Target, a MerR-family DNA-binding transcriptional regulator from Actinomycetes (possibly a single domain): MSISDAAAMAGVTAHTLRYYERVALLDPVAKNEAGRRRFTERDLARIEFISRLRATGMPIRQVRRYVELIRAGEHTEPERIALLEAHRLTVKTRLAEIQASLDTIDSKIANYRTKRVRRIS

Starting binder, an 89-residue minibinder: SDAVREFREFAHRLVYDGDGADPDQNNAIDLIAIAEDLLFDDDDDDDEDESPEARRARIIAEFRARLAEVRSPVERRLIRLFLRALRAQ

Computed backbone of the complex, before any changes:
């Protein structure tokens, strides 16, 4: 898969994917005989995961720490779990805040719909 | 060169020492990604019909235009260091 297709799938720019490779968030991406990056399914899975962590507000330094733990081997899995659990709590808090905001919106819509029903009847 | 090294050191501090909740960090990462593609000649998108010279000119123009409009001292310094590093190559 080309870098343009991989970037589009991940919702980032090609600049960002090259940057991720330069800062070792990605493993080096294989290049074909023409010198163009060709992303494997493994590369795409890593990009998608990084993008989800970033979209939920994980700082770059923590994403790098997570990738470093993966590269160090299976013995680091408890540290990976701890890092992801801390981030999960942050994400759950933000999700609850968004849900509360949505409930407010729903209430306003319902109120307007009640007004419309009374006016017609 | 010293100019390229100064850019890289500043960019590294912005990304590594920065707070992920800080909007300035996200803006800086986007700028750094573009800048480094040009500084390190890292462009493998031959699907585009843009010469390396045209790409370079376009990116420089974008950064100069952004420098004229941006208020953040951090972004301004980043852009200035980039343009200086580019001239040193």
């Amino acid at each position: 898969m080309s870098i343009s297709d991989a970037a589009a799938m991940a919702g980032v720019t090609a600049h960002t994917l090259r940057y991720y490779e330069r800062v070792a968030l990605l493993d080096p991406v294989a290049k074909n005989e023409a010198g163009r990056r060709r992303f494997t399914e493994r590369d795409l899975a890593r990009i998608e995961f990084i993008s989800r962590l970033r979209a939920t507000g994980m700082p770059i330094r923590q994403v790098r720490r997570y990738v470093e733990l993966i590269r160090a081997g299976e013995h680091t899995e408890p540290e990976r779990i701890a890092l992801l659990e801390a981030h999960r709590l942050t994400v759950k808090t933000r999700l609850a805040e968004i849900q509360a905001s949505l409930d407010t919106i729903d209430s306003k819509i319902a109120n307007y719909r009640t007004k419309r029903v009374r006016r017609i009847s | 060169s010293d100019a390229v090294r100064e850019f890289r050191e500043f960019a590294h501090r912005l990304v590594y020492d920065g707070d992920g909740a800080d909007p300035d960090q996200n803006n800086a990462i986007d700028l750094i990604a573009i800048a480094e593609d040009l500084l390190f000649d890292d462009d493998d998108d031959d699907d585009e019909d843009e010469s390396p010279e045209a790409r370079r000119a376009r990116i420089i123009a974008e950064f100069r235009a952004r420098l004229a409009e941006v208020r953040s001292p951090v972004e301004r310094r980043l852009i200035r260091l980039f343009l200086r590093a580019l001239r040193a190559q």

The site is rich in arginine: target R18, R22, R54, R61, R64 and R94 lie in helices, and R36 and R37 in a loop. Target H15, Y19 and I60 offer surfaces for packing. The binder starts out facing the site with its first two helices and two acidic loops. All structures and outcomes here are computed, not measured. Target residues are labelled as such, and all others belong to the binder.

## Variant 1

In D19L+E36L+D46V, loop residue D19 has no stable contact, E36 in helix 2 lies against target Y19 and pairs with target R22, and loop residue D46 pairs with target R36. The variant ranks worse than the start. L36 packs against both old partners, but two salt bridges are gone, a likely cost on so basic a surface.

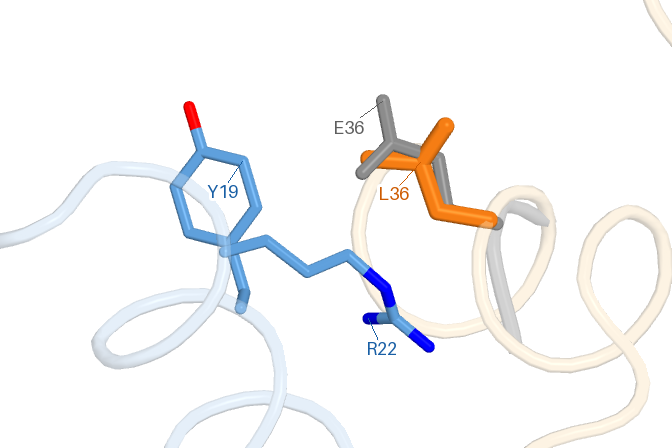
E36L beside target Y19 and R22, with the old side chain gray, the new one orange and target residues blue. Each close-up shows one of several predicted models, with close polar atoms joined by dashes; the text goes by what most predictions agree on, which may be fewer bonds.

## Variant 2

V15A+D46E shortens a helix 1 side chain resting on target I60 and lengthens the acid paired with target R36. The combination is predicted to be beneficial and becomes the running best. A15 only grazes target Y19 and I60, while E46 switches to target R18 and D45 gains a salt bridge to target R37. The loop's new pairings may suit the site better, though either replacement could be responsible.

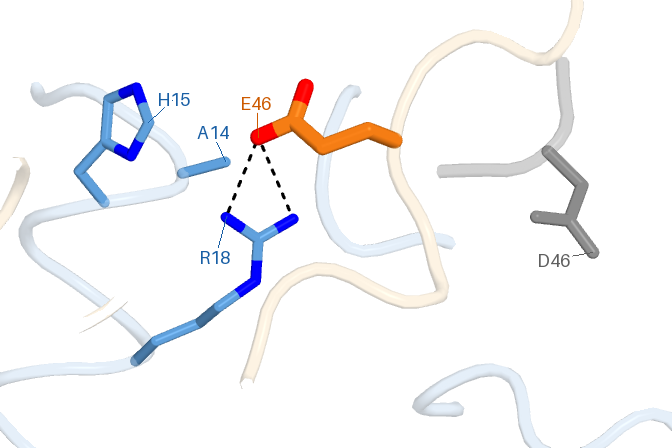
D46E near target H15 and R18, with the old binder laid onto the new pose.

## Variant 3

Y16D+D30E+E36M replaces a helix 1 tyrosine lying against target I60, R61 and R64, a helix 2 aspartate grazing target T16, and the partner of target Y19 and R22. The variant is superior by the score, and all three carry forward. D16 forms a salt bridge to target R64 and backbone hydrogen bonds to target I60 and R61. E30 reaches target T13, and M36 packs against target Y19 and R22. G20 and A21 gain backbone bonds to target G57 and R54, suggesting a closer fit.

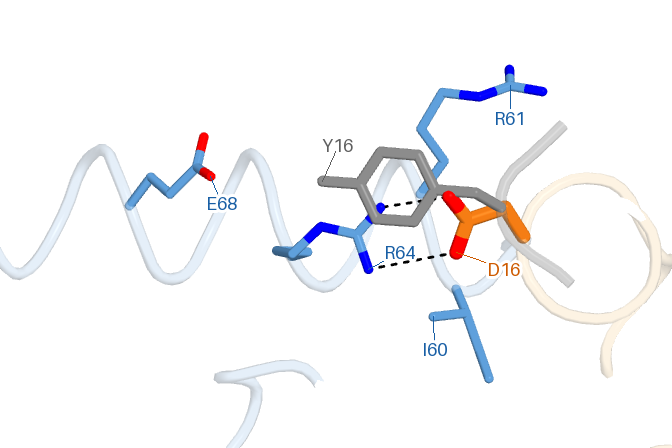
Y16D among target I60, R61 and R64.

## Variant 4

R8E+L78V alters helices 1 and 4 at positions with no lasting target contact. It ranks far worse, and no reliable complex emerges. The contacts offer no explanation, though valine, a poorer helix former than leucine, might unsettle the fold.

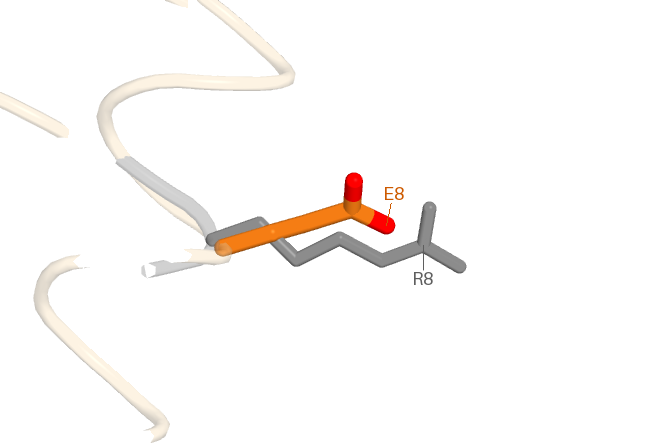
R8E laid onto the earlier design's pose, with no target residue near enough to draw.

## Variant 5

F40N+R64E removes a helix 2 ring resting on target R22 and reverses a helix 3 charge that has no target partner. The pair is predicted to be strongly deleterious, and the binder's placement becomes uncertain. Losing the ring's support for the arginine is one possible cause.

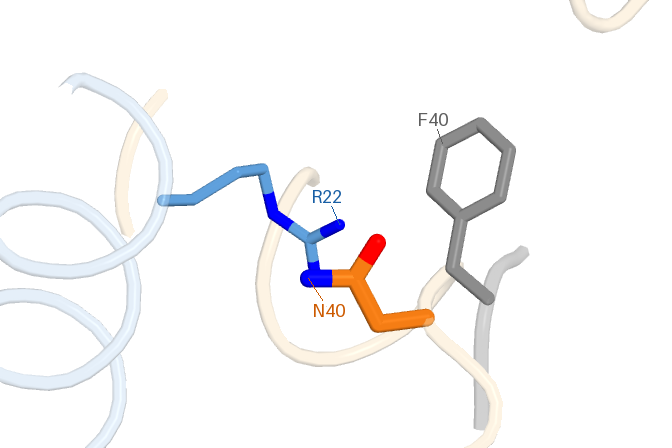
F40N beside target R22, laid onto the earlier design's pose.

## Variant 6

In D17E+I34S, D17 in helix 1 pairs with target R61, and I34 in helix 2 packs against target H15. The result is inferior by the score. S34 keeps that contact, but E17 loses the salt bridge and merely brushes target P59. Side-chain length may matter here as well as charge.

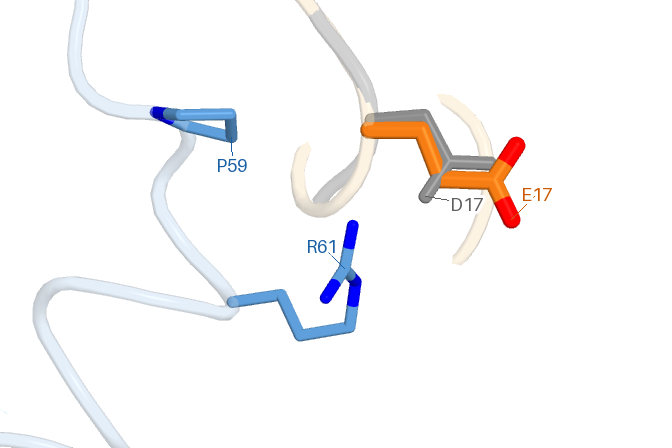
D17E near target P59 and R61.

## Variant 7

D19Q+D37P+F40M replaces D19, now paired with target R94; D37, which hydrogen-bonds to target H15 and pairs with target R18; and the ring on target R22. This is expected to be a much weaker binder. Q19 still hydrogen-bonds to target R94, but P37 and M40 make almost no contact. Proline probably also distorts helix 2.

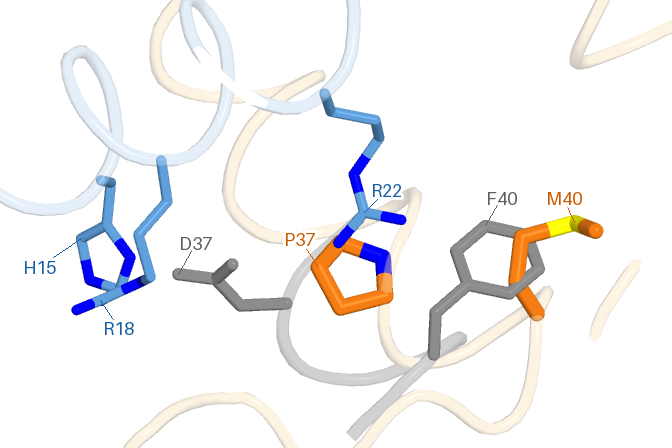
D37P+F40M facing target H15, R18 and R22.

## Variant 8

H12Q+D16Y+I29L changes an unpartnered helix 1 histidine, the aspartate paired with target R64, and a helix 2 isoleucine against target I60. The variant ranks far worse and has no dependable pose. Losing the charge at 16 may contribute, but the three effects cannot be separated.

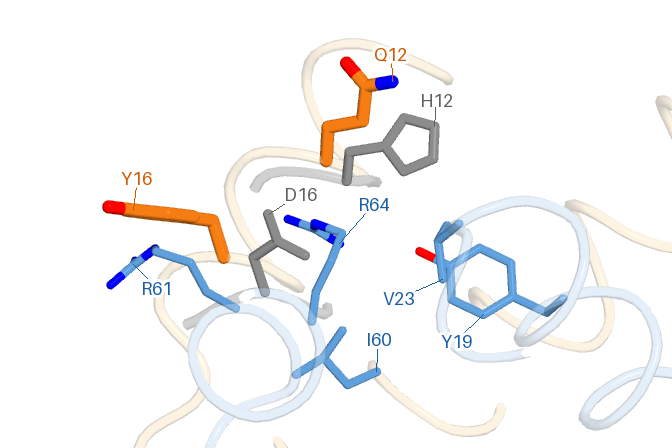
D16Y+H12Q near target Y19, I60, R61 and R64, laid onto the earlier design's pose.

## Variant 9

D17P+A21K+D45N alters the partner of target R61, a loop alanine whose backbone bonds to target R54, and a loop acid bridging target R18 and R37. The set is expected to hurt badly. The binder shifts, and none of the new residues holds a contact. Removing two acids and adding a lysine probably works against the positive surface.

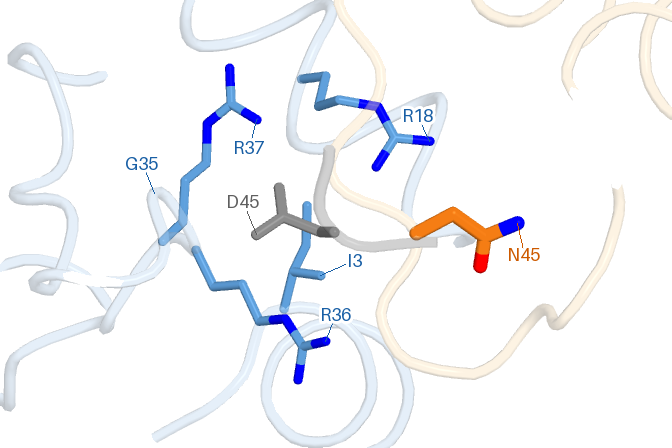
D45N near target I3, R18 and R37.

## Variant 10

In G18S+N26D+D45E, loop residue G18 skims target R54, G57 and P59, N26 in helix 2 hydrogen-bonds to target R54, and D45 bridges target R18 and R37. The variant is far inferior by the score, with no trustworthy pose. Extra negative charge is evidently not enough, and the loop may need glycine's flexibility.

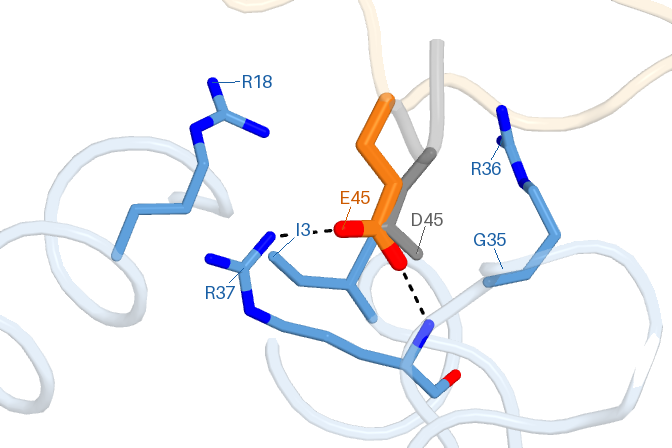
D45E near target I3, R18 and R37.

## Variant 11

D16A+A21L removes the acid paired with target R64 and enlarges the residue whose backbone meets target R54. It is predicted to be strongly deleterious. A16 keeps only a backbone bond to target R61, and L21 lies against target R94. The binder moves, and D17 and D19 lose their salt bridges, suggesting that these neighbouring contacts depend on one another.

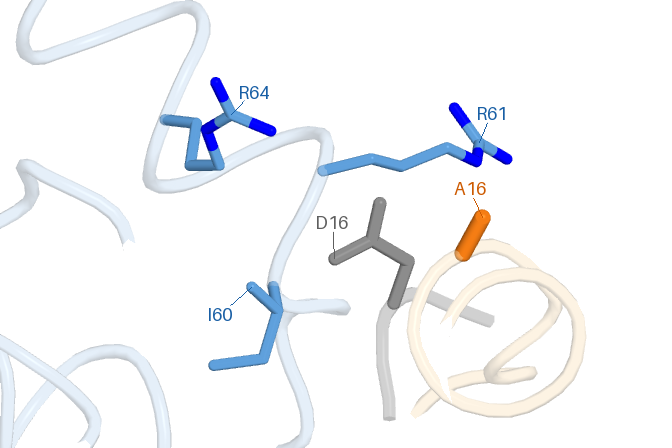
D16A beside target I60, R61 and R64.

## Variant 12

D16Y+D17T+D37E replaces the acids paired with target R64, R61 and R18, respectively. The variant ranks far worse. Y16 packs widely, against target V23, I60, R61 and R64, and E37 keeps its salt bridge, but T17 only grazes target P59. Broader packing apparently cannot offset two lost ion pairs.

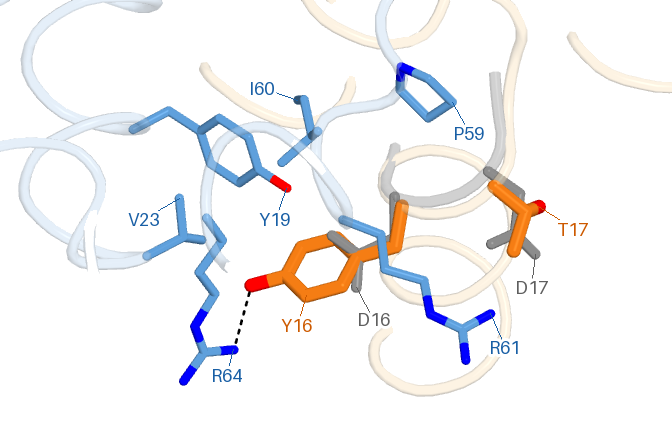
D16Y+D17T near target V23, P59, I60, R61 and R64.

## Variant 13

In M36K+D44N+E46D, M36 lies against target Y19 and R22, loop residue D44 pairs with target K31 and R37, and E46 pairs with target R18. A much weaker binder is expected, and no reliable pose is found. Lysine beside target R22 and one fewer loop acid plausibly spoil the charge match.

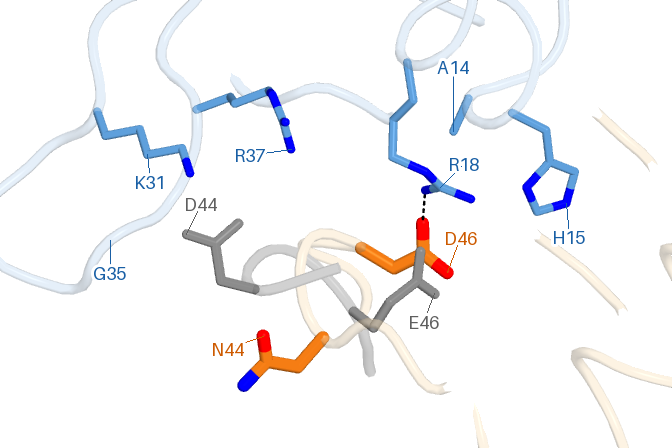
E46D+D44N near target R18, K31 and R37.

## Variant 14

R8E+E9R+D43T swaps two helix 1 charges that have no target partners and replaces a loop acid grazing target R18. The variant ranks better and becomes the running best. The new residues make little or no contact, but D16 gains a salt bridge to target R61 and D44 one to target R18, so the benefit may be indirect. R8E is tolerated here, which points toward L78V in variant 4, although E9R could be compensating.

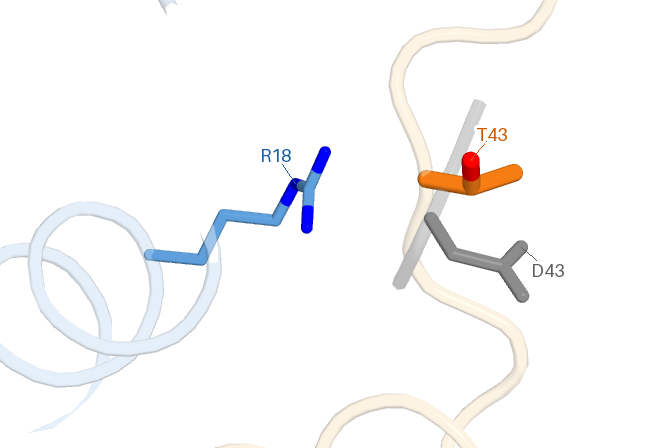
D43T beside target R18.

## Variant 15

A15F+A33S changes two alanines, one against target Y19 and the other against target H15 and Y19. The pair is expected to hurt considerably. F15 reaches target Y19, Y20, V23, L25 and I60, yet D16 and D17 lose their salt bridges to target R61, and S33 loses target Y19. The large ring may wedge helix 1 out of position.

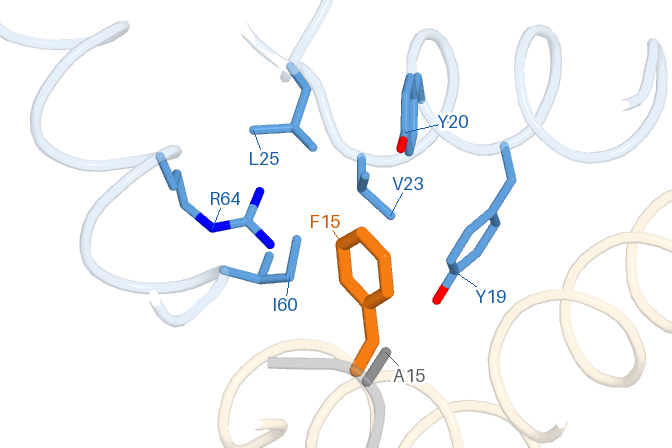
A15F among target Y19, Y20, V23, L25 and I60.

## Variant 16

G20Q+I29D+D47M replaces the glycine whose backbone bonds to target G57, the isoleucine against target I60, and an unpartnered loop acid. It is far inferior by the score. Q20 packs against target R54 and G57, and D29 pairs with target R54, but the old contacts go. H12, which had come to touch target Y19, loses it, as does A15. The new salt bridge seems a poor trade for that packing.

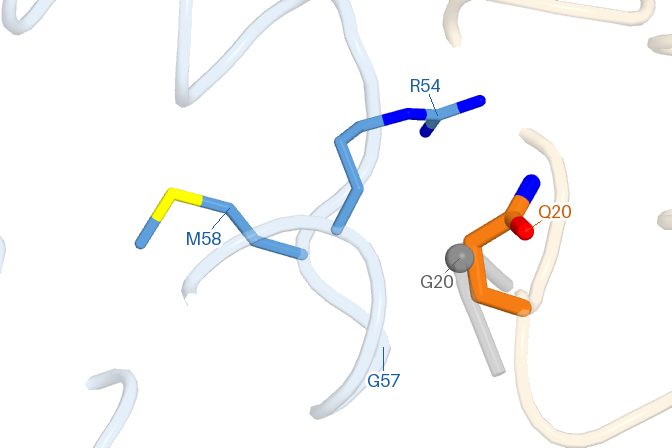
G20Q near target R54, G57 and M58.

## Variant 17

In F40N+T43S+E46D, F40 rests on target R22, T43 skims target R18 and R37, and E46 now has no stable partner. The combination is predicted to be strongly deleterious. N40 still touches target R22, while S43 and D46 make little or no contact. H12 and A15 again lose target Y19, a distant change that the local contacts do not explain.

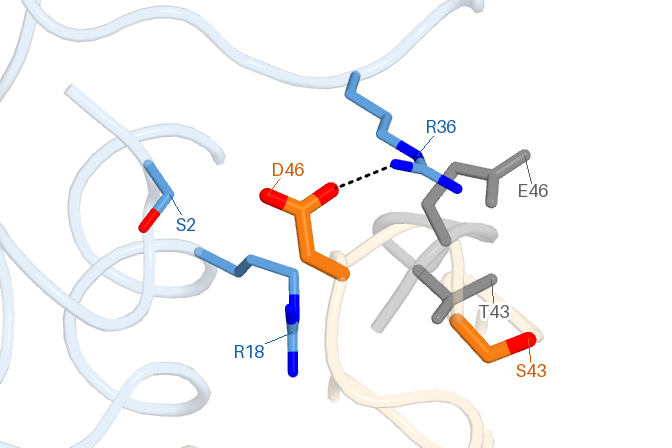
E46D+T43S near target R18 and R36.

## The best design

Variant 14 is the overall best and ranks far better than the start, with a confidently predicted interface. It carries R8E+E9R+V15A+Y16D+D30E+E36M+D43T+D46E.

Its sequence: SDAVREFERFAHRLADDGDGADPDQNNAIELIAIAMDLLFDDTDDEDEDESPEARRARIIAEFRARLAEVRSPVERRLIRLFLRALRAQ

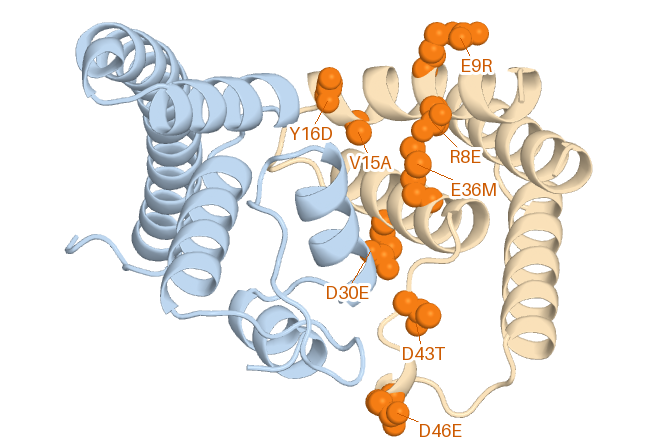
The final complex, with the target pale blue, the binder pale orange and side chains that differ from the start as orange spheres.

## What the target wants

The predictions favor well-placed acids around a compact packing core, though every replacement was tested alongside others. D16 and D17 meet target R61, with D16 also reaching target R64, and D19 meets target R94. D37, D42 and D44 together engage target R18, R22 and R37.

In the core, H12, A15, I32, A33 and M36 surround target Y19. I29 covers target I60, I34 meets target H15, and F40 rests on target R22. The favored pattern is a small side chain at 15 and nonpolar ones at 29, 33, 36 and 40. Small G20 and A21 bring their backbone to target G57 and R54, while N26 hydrogen-bonds to target R54, and E30 to target T13 and T16.

The predictions argue against neutralizing the paired aspartates, adding lysine near the target's arginines, putting proline in the contacting helices, or enlarging positions 15, 18, 20 and 21. Even keeping the charge while changing an acid's length calls for caution, and more contacts at one position are no assurance of a better design.